Side-chain replacements in a minibinder for a P-II protein

The target is a nitrogen regulatory protein of the P-II family, from Gammaproteobacteria.

Target sequence: MTLQPAYRVSVQVPPEHLQAVQEGICAVEPLRGGHYDRVMWIDAVGEEQFRPLPGAHPGYGRIGELAKVPSVRLVFVLPRDPERLARVIEAGIRPHHPWEVPAIFVDECWIWAPPS

Starting binder sequence: RALTVRSYKISPDKYSAFFGEGPVSLIFDGNRLRAYYAGELFEYPRDESVETQLREFLRAFLADPRSGLSDAEKEQVADAAFAALREFERLQQ

The predicted pose of the binder on its target:
Amino acid sequence: MTLQPAYRVSVQVPPEHLQAVQEGICAVEPLRGGHYDRVMWIDAVGEEQFRPLPGAHPGYGRIGELAKVPSVRLVFVLPRDPERLARVIEAGIRPHHPWEVPAIFVDECWIWAPPS
Amino acid sequence: RALTVRSYKISPDKYSAFFGEGPVSLIFDGNRLRAYYAGELFEYPRDESVETQLREFLRAFLADPRSGLSDAEKEQVADAAFAALREFERLQQ
Repeated sequence: MTLQPAYRVSVQVPPEHLQAVQEGICAVEPLRGGHYDRVMWIDAVGEEQFRPLPGAHPGYGRIGELAKVPSVRLVFVLPRDPERLARVIEAGIRPHHPWEVPAIFVDECWIWAPPS
Repeated sequence: RALTVRSYKISPDKYSAFFGEGPVSLIFDGNRLRAYYAGELFEYPRDESVETQLREFLRAFLADPRSGLSDAEKEQVADAAFAALREFERLQQ
């Protein structure tokens, strides 16, 4: 067992859309860990906070008012491969996410796993 | 074997359908169809109806061996894709 280079990807998803985003990711990426696939971590429901600024088109919330909406942190890991990362974001996450600009976070990391 | 279909209303104008274990998926988005299969995301012209775009996809998909699906499974995808289109059209009303 050694530390293997990876991307850790997080996306914030409204709870009612969690399953669709998970399906979208798994349609383009196996997410294999040993004898398992579709490996993801799903946090408890939290909140996403924002305040719309002048120029916003308020479909939710009001300009100048702080808004909080339910949100789930969905986490998965990819090998450190920029092409796989780009495909997952553009074909797996974004097409199946309700927001035009979903909050997506990517960290370069190492995972403790067998050598590849 | 029967092909499973999972579908999701994403937003008022967006609907996703997944066929089988995820080798094929369709995204209906306003008047545009996008399709993912064989490791690629395909987009179709917005100037055509979504039904025309779906028929164009299916013509190419049925002839394409890269999906790994049998002819029978491809026919199941075609039938389910039209059912998904009808549901999307219903949601637009």

Every structure and binding outcome here comes from computation, not measurement.

Design 1 makes three replacements in the binder: K to V at position 14, F to S at 18 and G to D at 39. It is expected to be a much weaker binder than the start, which remains the running best. On the binder's second strand, K14 hydrogen-bonds to the backbone of target P95 and H97, while F18 rests against target E23, G24, A27 and H96. G39, in a loop, grazes target R87. The variant has no reliable bound structure, and losing either the donor or the ring could be why.

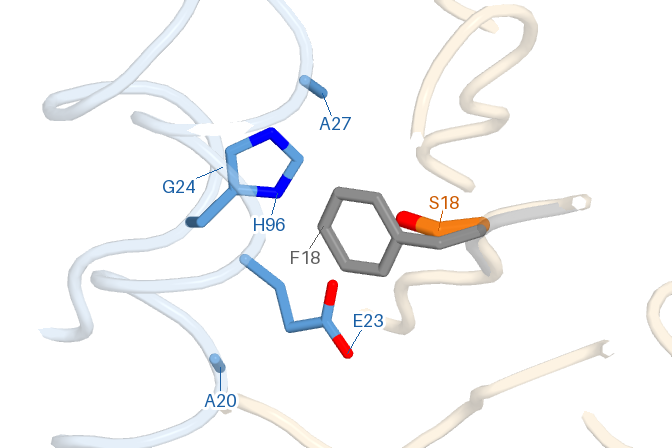
F to S at position 18, overlaid on the earlier pose, with the old side chain gray, the new one orange and target A20, E23, G24, A27 and H96 blue. Here and below, any dashes link polar atoms that lie close in one sampled model; the description keeps to bonds found in a majority of the models.

Design 2 changes only F to Y at position 18, and the expectation is a far weaker binder. Tyrosine adds just a hydroxyl, yet the complex can no longer be modelled with confidence. The surface around target G24 and A27 may have neither room nor a partner for that group.

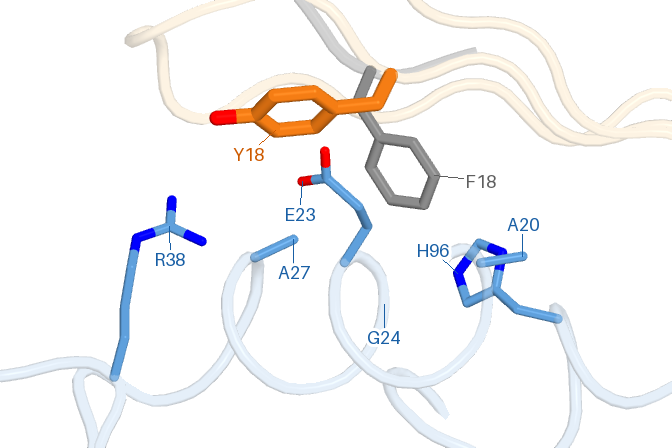
F to Y at position 18, overlaid near target E23, G24, A27, R38 and H96.

With E to A at position 21, design 3 is expected to be a much weaker binder. This loop glutamate only brushes target R38, so the contacts do not explain why the pose becomes uncertain. Attraction between their opposite charges might contribute.

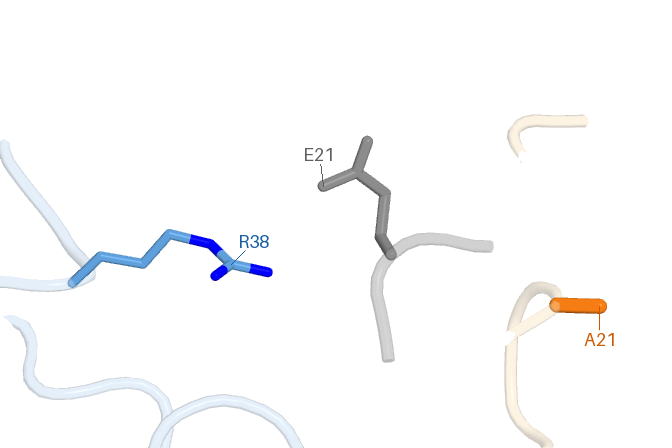
E to A at position 21, overlaid near target R38.

Design 4 combines Y to F at position 8, R to E at 34 and L to G at 41. A far weaker binder is expected. Y8, on the first strand, hydrogen-bonds to target Q19 and E23 and lies against them and A20. R34, on the fourth, skims target P95, and L41, on the fifth, leans on target A91. A hydroxyl, a positive charge and a nonpolar contact go together, and no dependable pose remains.

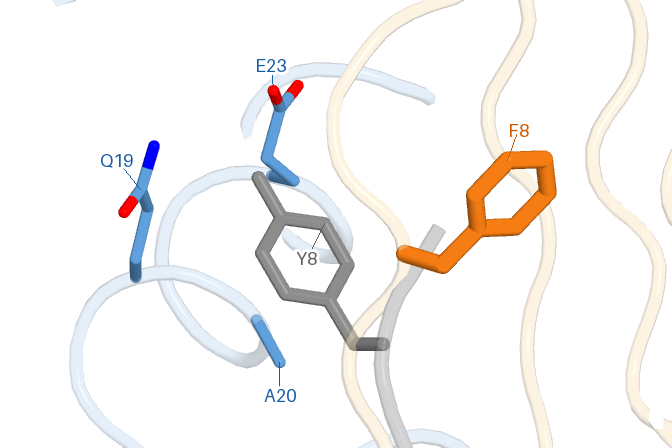
Y to F at position 8, overlaid near target Q19, A20 and E23.

Design 5, Y to N at position 8, is expected to be a much weaker binder, with no clear placement on the target. Asparagine can form hydrogen bonds, but it probably lacks the reach and flat surface that tyrosine offers target Q19, A20 and E23.

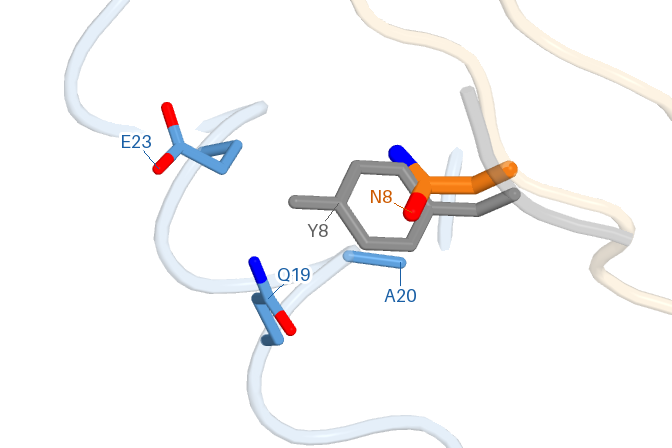
Y to N at position 8, with target Q19, A20 and E23.

Design 6 tries F to N at position 18. We expect a far weaker binder than the running best. A small amide would cover little of target G24, A27 and H96, which may be why the model cannot settle on a complex.

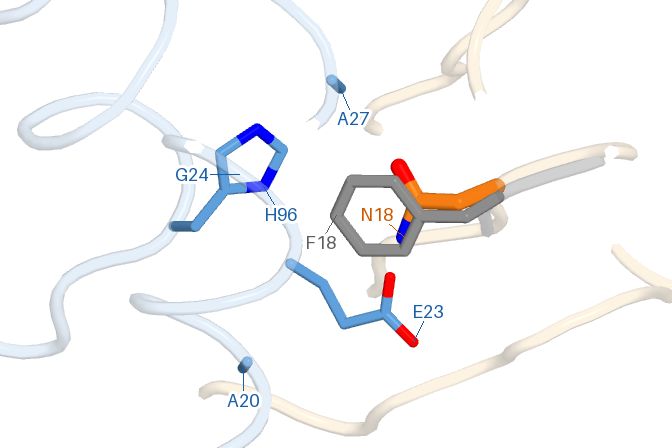
F to N at position 18, overlaid near target E23, G24, A27 and H96.

Design 7 brings Y to R at position 8, G to A at 22 and Y to L at 36, and is expected to be a much weaker binder. Loop residue G22 lightly touches target A27, and Y36, on the fourth strand, covers target V28 and A91. Arginine could in principle pair with target E23, but the binder gives up two interface rings and its pose is unresolved.

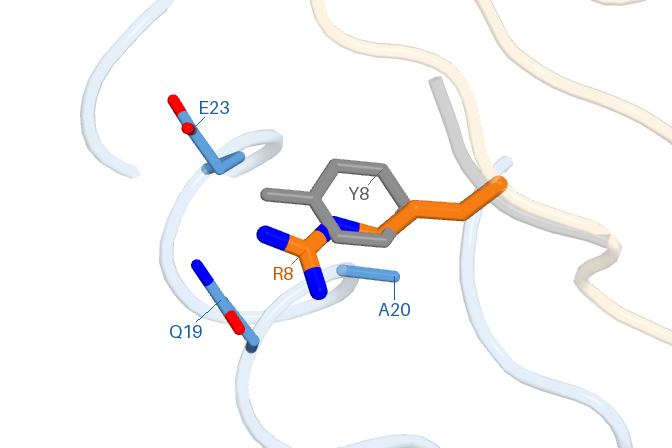
Y to R at position 8, overlaid near target Q19, A20 and E23.

For design 8, F to W at position 18, the expectation is a far weaker binder, without a trustworthy pose. Tryptophan is aromatic too, but its larger ring system may not fit where phenylalanine meets the target helix at G24 and A27.

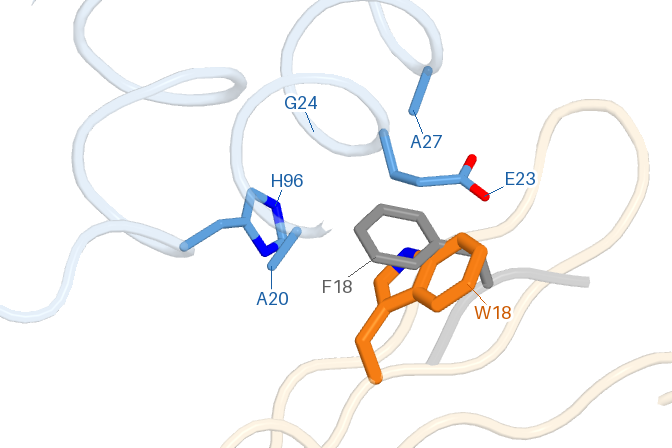
F to W at position 18, overlaid near target E23, G24, A27 and H96.

Design 9 has I to M at position 10, F to H at 18 and L to F at 41. It is expected to be a much weaker binder. I10, on the first strand, nestles against the target loop at H96, H97 and P98. The replacements reshape nonpolar contacts there and at target A91, and put a polar ring at 18. The resulting pose is uncertain, and their effects cannot be separated.

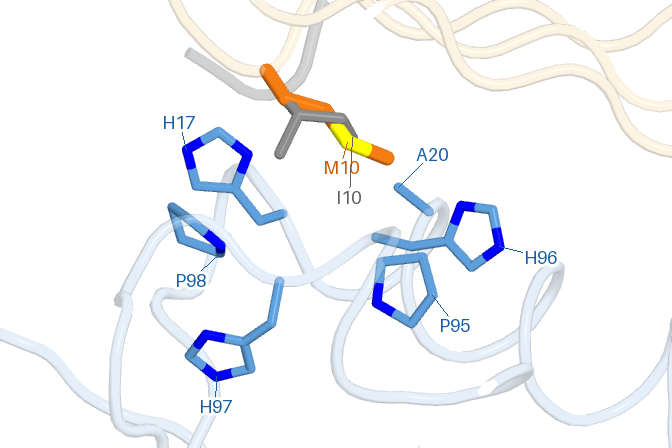
I to M at position 10, overlaid near target H96, H97 and P98.

Design 10 takes Y to F at position 8 by itself. A far weaker binder is expected, with no convincing complex. The ring survives and only the hydroxyl goes, suggesting that the hydrogen bonds to target Q19 and E23 are central to the interface.

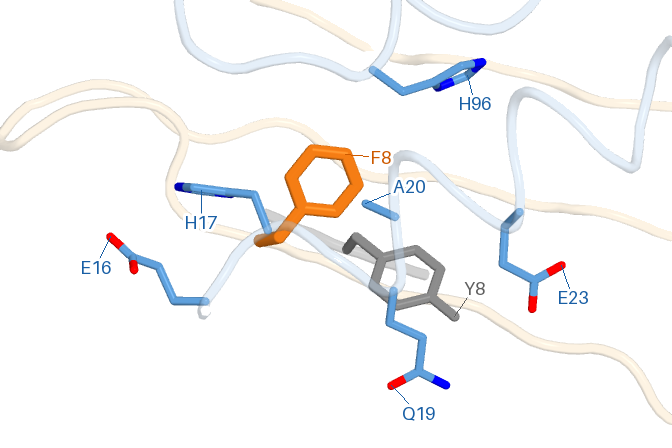
Y to F at position 8, overlaid near target Q19, A20 and E23.

Design 11, G to Q at position 39, is expected to be a stronger binder and becomes the running best. Glutamine gives this loop a neutral polar side chain beside target R87. The contact is glancing both before and after, however, so it does not account for the gain.

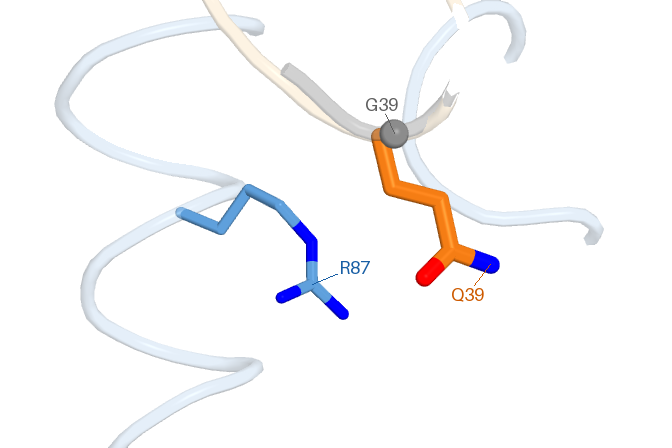
G to Q at position 39, with target R87.

Keeping Q39, design 12 adds K to R at position 14, P to D at 45 and E to A at 48. We expect a stronger binder, and all three replacements carry forward in the running best. In design 11, K14 bonds to the target backbone only at H97, whereas R14 reaches P95 as well. Arginine's broad donor group suits backbone carbonyls. Loop positions 45 and 48 make no lasting target contact before or after, but they may still contribute.

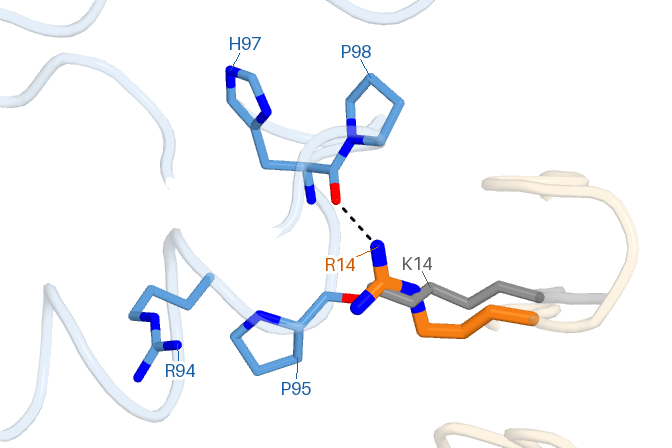
K to R at position 14, with target R94, P95, H97 and P98.

Design 13 makes R to E at position 14, E to Q at 21 and G to L at 22. It is expected to be a much weaker binder than design 12. Glutamate cannot donate to carbonyls, and E14 merely grazes target P95. Where E21 has a backbone hydrogen bond with target R38, Q21 both bonds to and rests against it, while L22 still only brushes target A27. The lost bonds at 14 are a plausible cause, though untested alone.

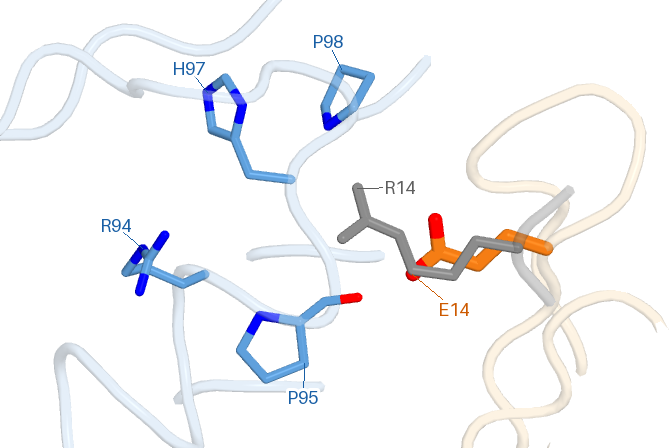
R to E at position 14, with target R94, P95, H97 and P98.

In design 14, Y to F at position 8 accompanies I to D at 10 and Q to R at 76. The expectation is a far weaker binder, its pose undetermined. Y8's hydroxyl goes, and a charge replaces the nonpolar contact with target H96 and H97. Q76, in the binder's second helix, has no persistent target contact. Design 10 suggests that the first replacement could suffice.

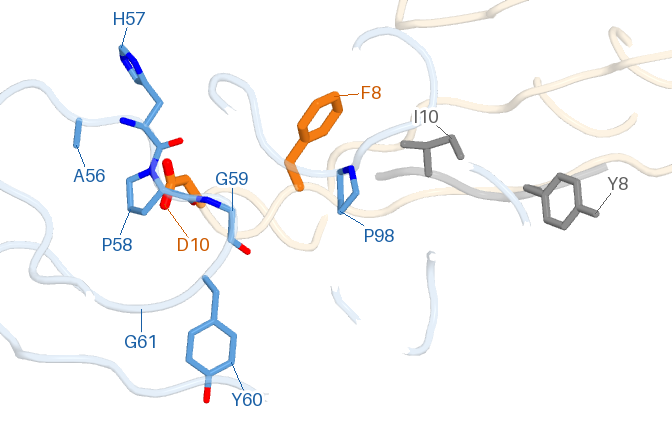
Y to F at position 8 and I to D at 10, overlaid near target H57, P58, Y60 and P98.

Design 15 pairs R to T at position 14 with E to G at 21 and Q to L at 39. It is expected to be a much weaker binder and yields no reliable complex. Threonine is probably too short to bridge target P95 and H97. The other replacements alter residues that, in the running best, bond to target R38 and lie against target R87, so the cause stays open.

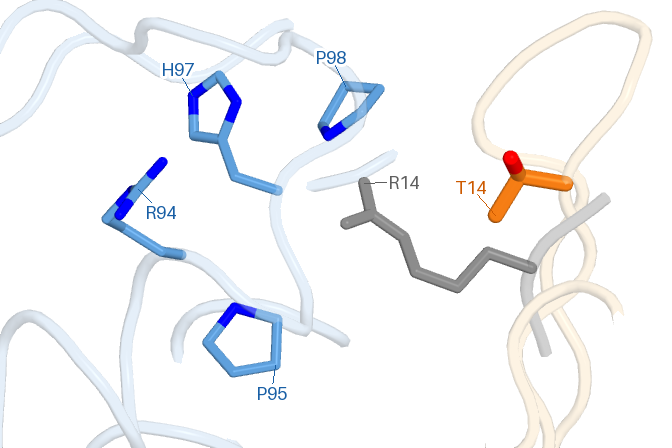
R to T at position 14, overlaid near target R94, P95, H97 and P98.

Design 16 combines R to E at position 14, F to Y at 18 and L to F at 41. A far weaker binder is expected, with no dependable pose. It removes the donor to the target loop, adds bulk at target A91, and repeats the tyrosine that was damaging alone in design 2.

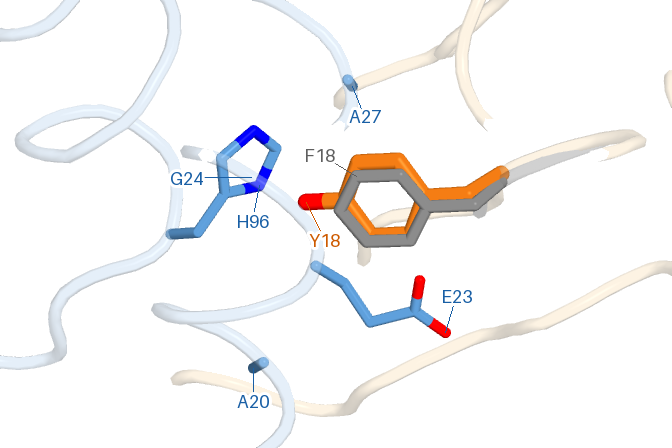
F to Y at position 18, overlaid near target E23, G24, A27 and H96.

With Y to Q at position 8, R to H at 14 and R to M at 34, design 17 is expected to be a much weaker binder. Glutamine and histidine can hydrogen-bond, but may fall short of target Q19 and E23 and of the loop backbone, respectively. R34 has only slight contact with target P95. Without a credible pose, these remain guesses.

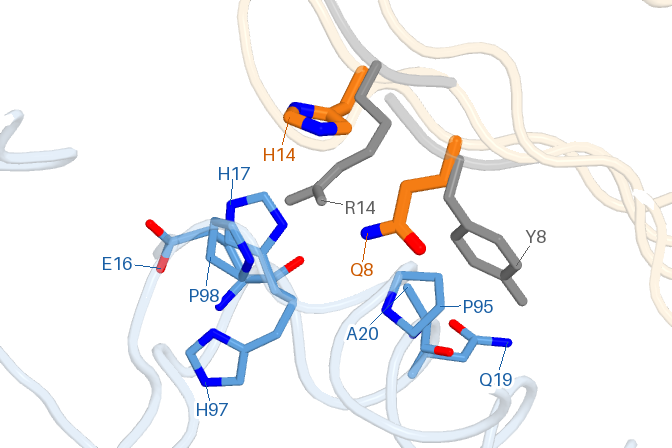
Y to Q at position 8 and R to H at 14, overlaid near target Q19, A20, P95 and H97.

Design 18 makes F to E at position 18, and we expect a far weaker binder with no settled pose. The ring's packing is presumably lost, and a negative charge would sit close to target E23.

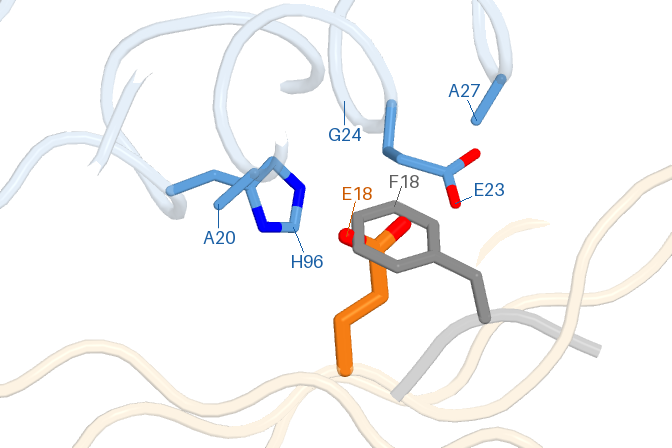
F to E at position 18, overlaid near target E23, G24, A27 and H96.

The best overall is design 12, carrying R14, Q39, D45 and A48. It is expected to be a much stronger binder than the start, and its interface is predicted with confidence.

Final binder sequence: RALTVRSYKISPDRYSAFFGEGPVSLIFDGNRLRAYYAQELFEYDRDASVETQLREFLRAFLADPRSGLSDAEKEQVADAAFAALREFERLQQ

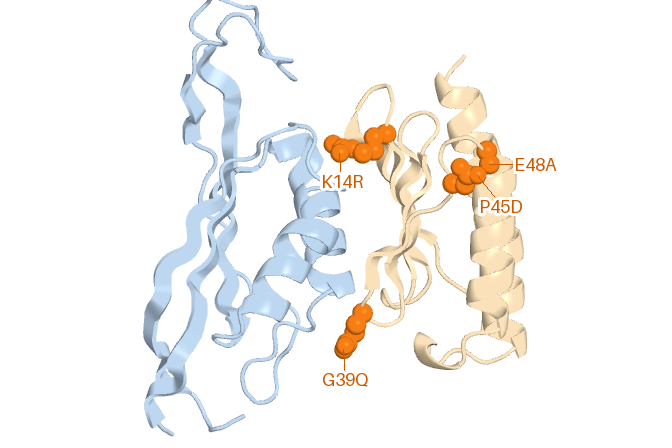
The final complex, with the target pale blue, the binder pale orange and side chains that differ from the start as orange spheres.

For this target, the predictions favor a binder whose strands cover the helix around E23 and the loop from P95 to H97. Binder position 8 calls for tyrosine, with both its ring and its hydroxyl, at target Q19 and E23. Position 18 calls for phenylalanine over target G24, A27 and H96, since smaller, larger and more polar alternatives all fare poorly. Position 14 appears to suit a long, positive donor, with arginine bonding to the target loop's backbone. Glutamate is favored over alanine at 21, near target R38, and glutamine over glycine at 39, near target R87.

Other modelled contacts are never tested singly. Binder R6 forms a salt bridge with target E23, and S16 hydrogen-bonds to target H96. Binder I10 and I27 supply nonpolar surface against the target loop, while Y36 and L41 meet target A91. Above all, the predictions argue against disturbing Y8 or F18, even by a single hydroxyl, and more tentatively against short or acidic side chains at position 14.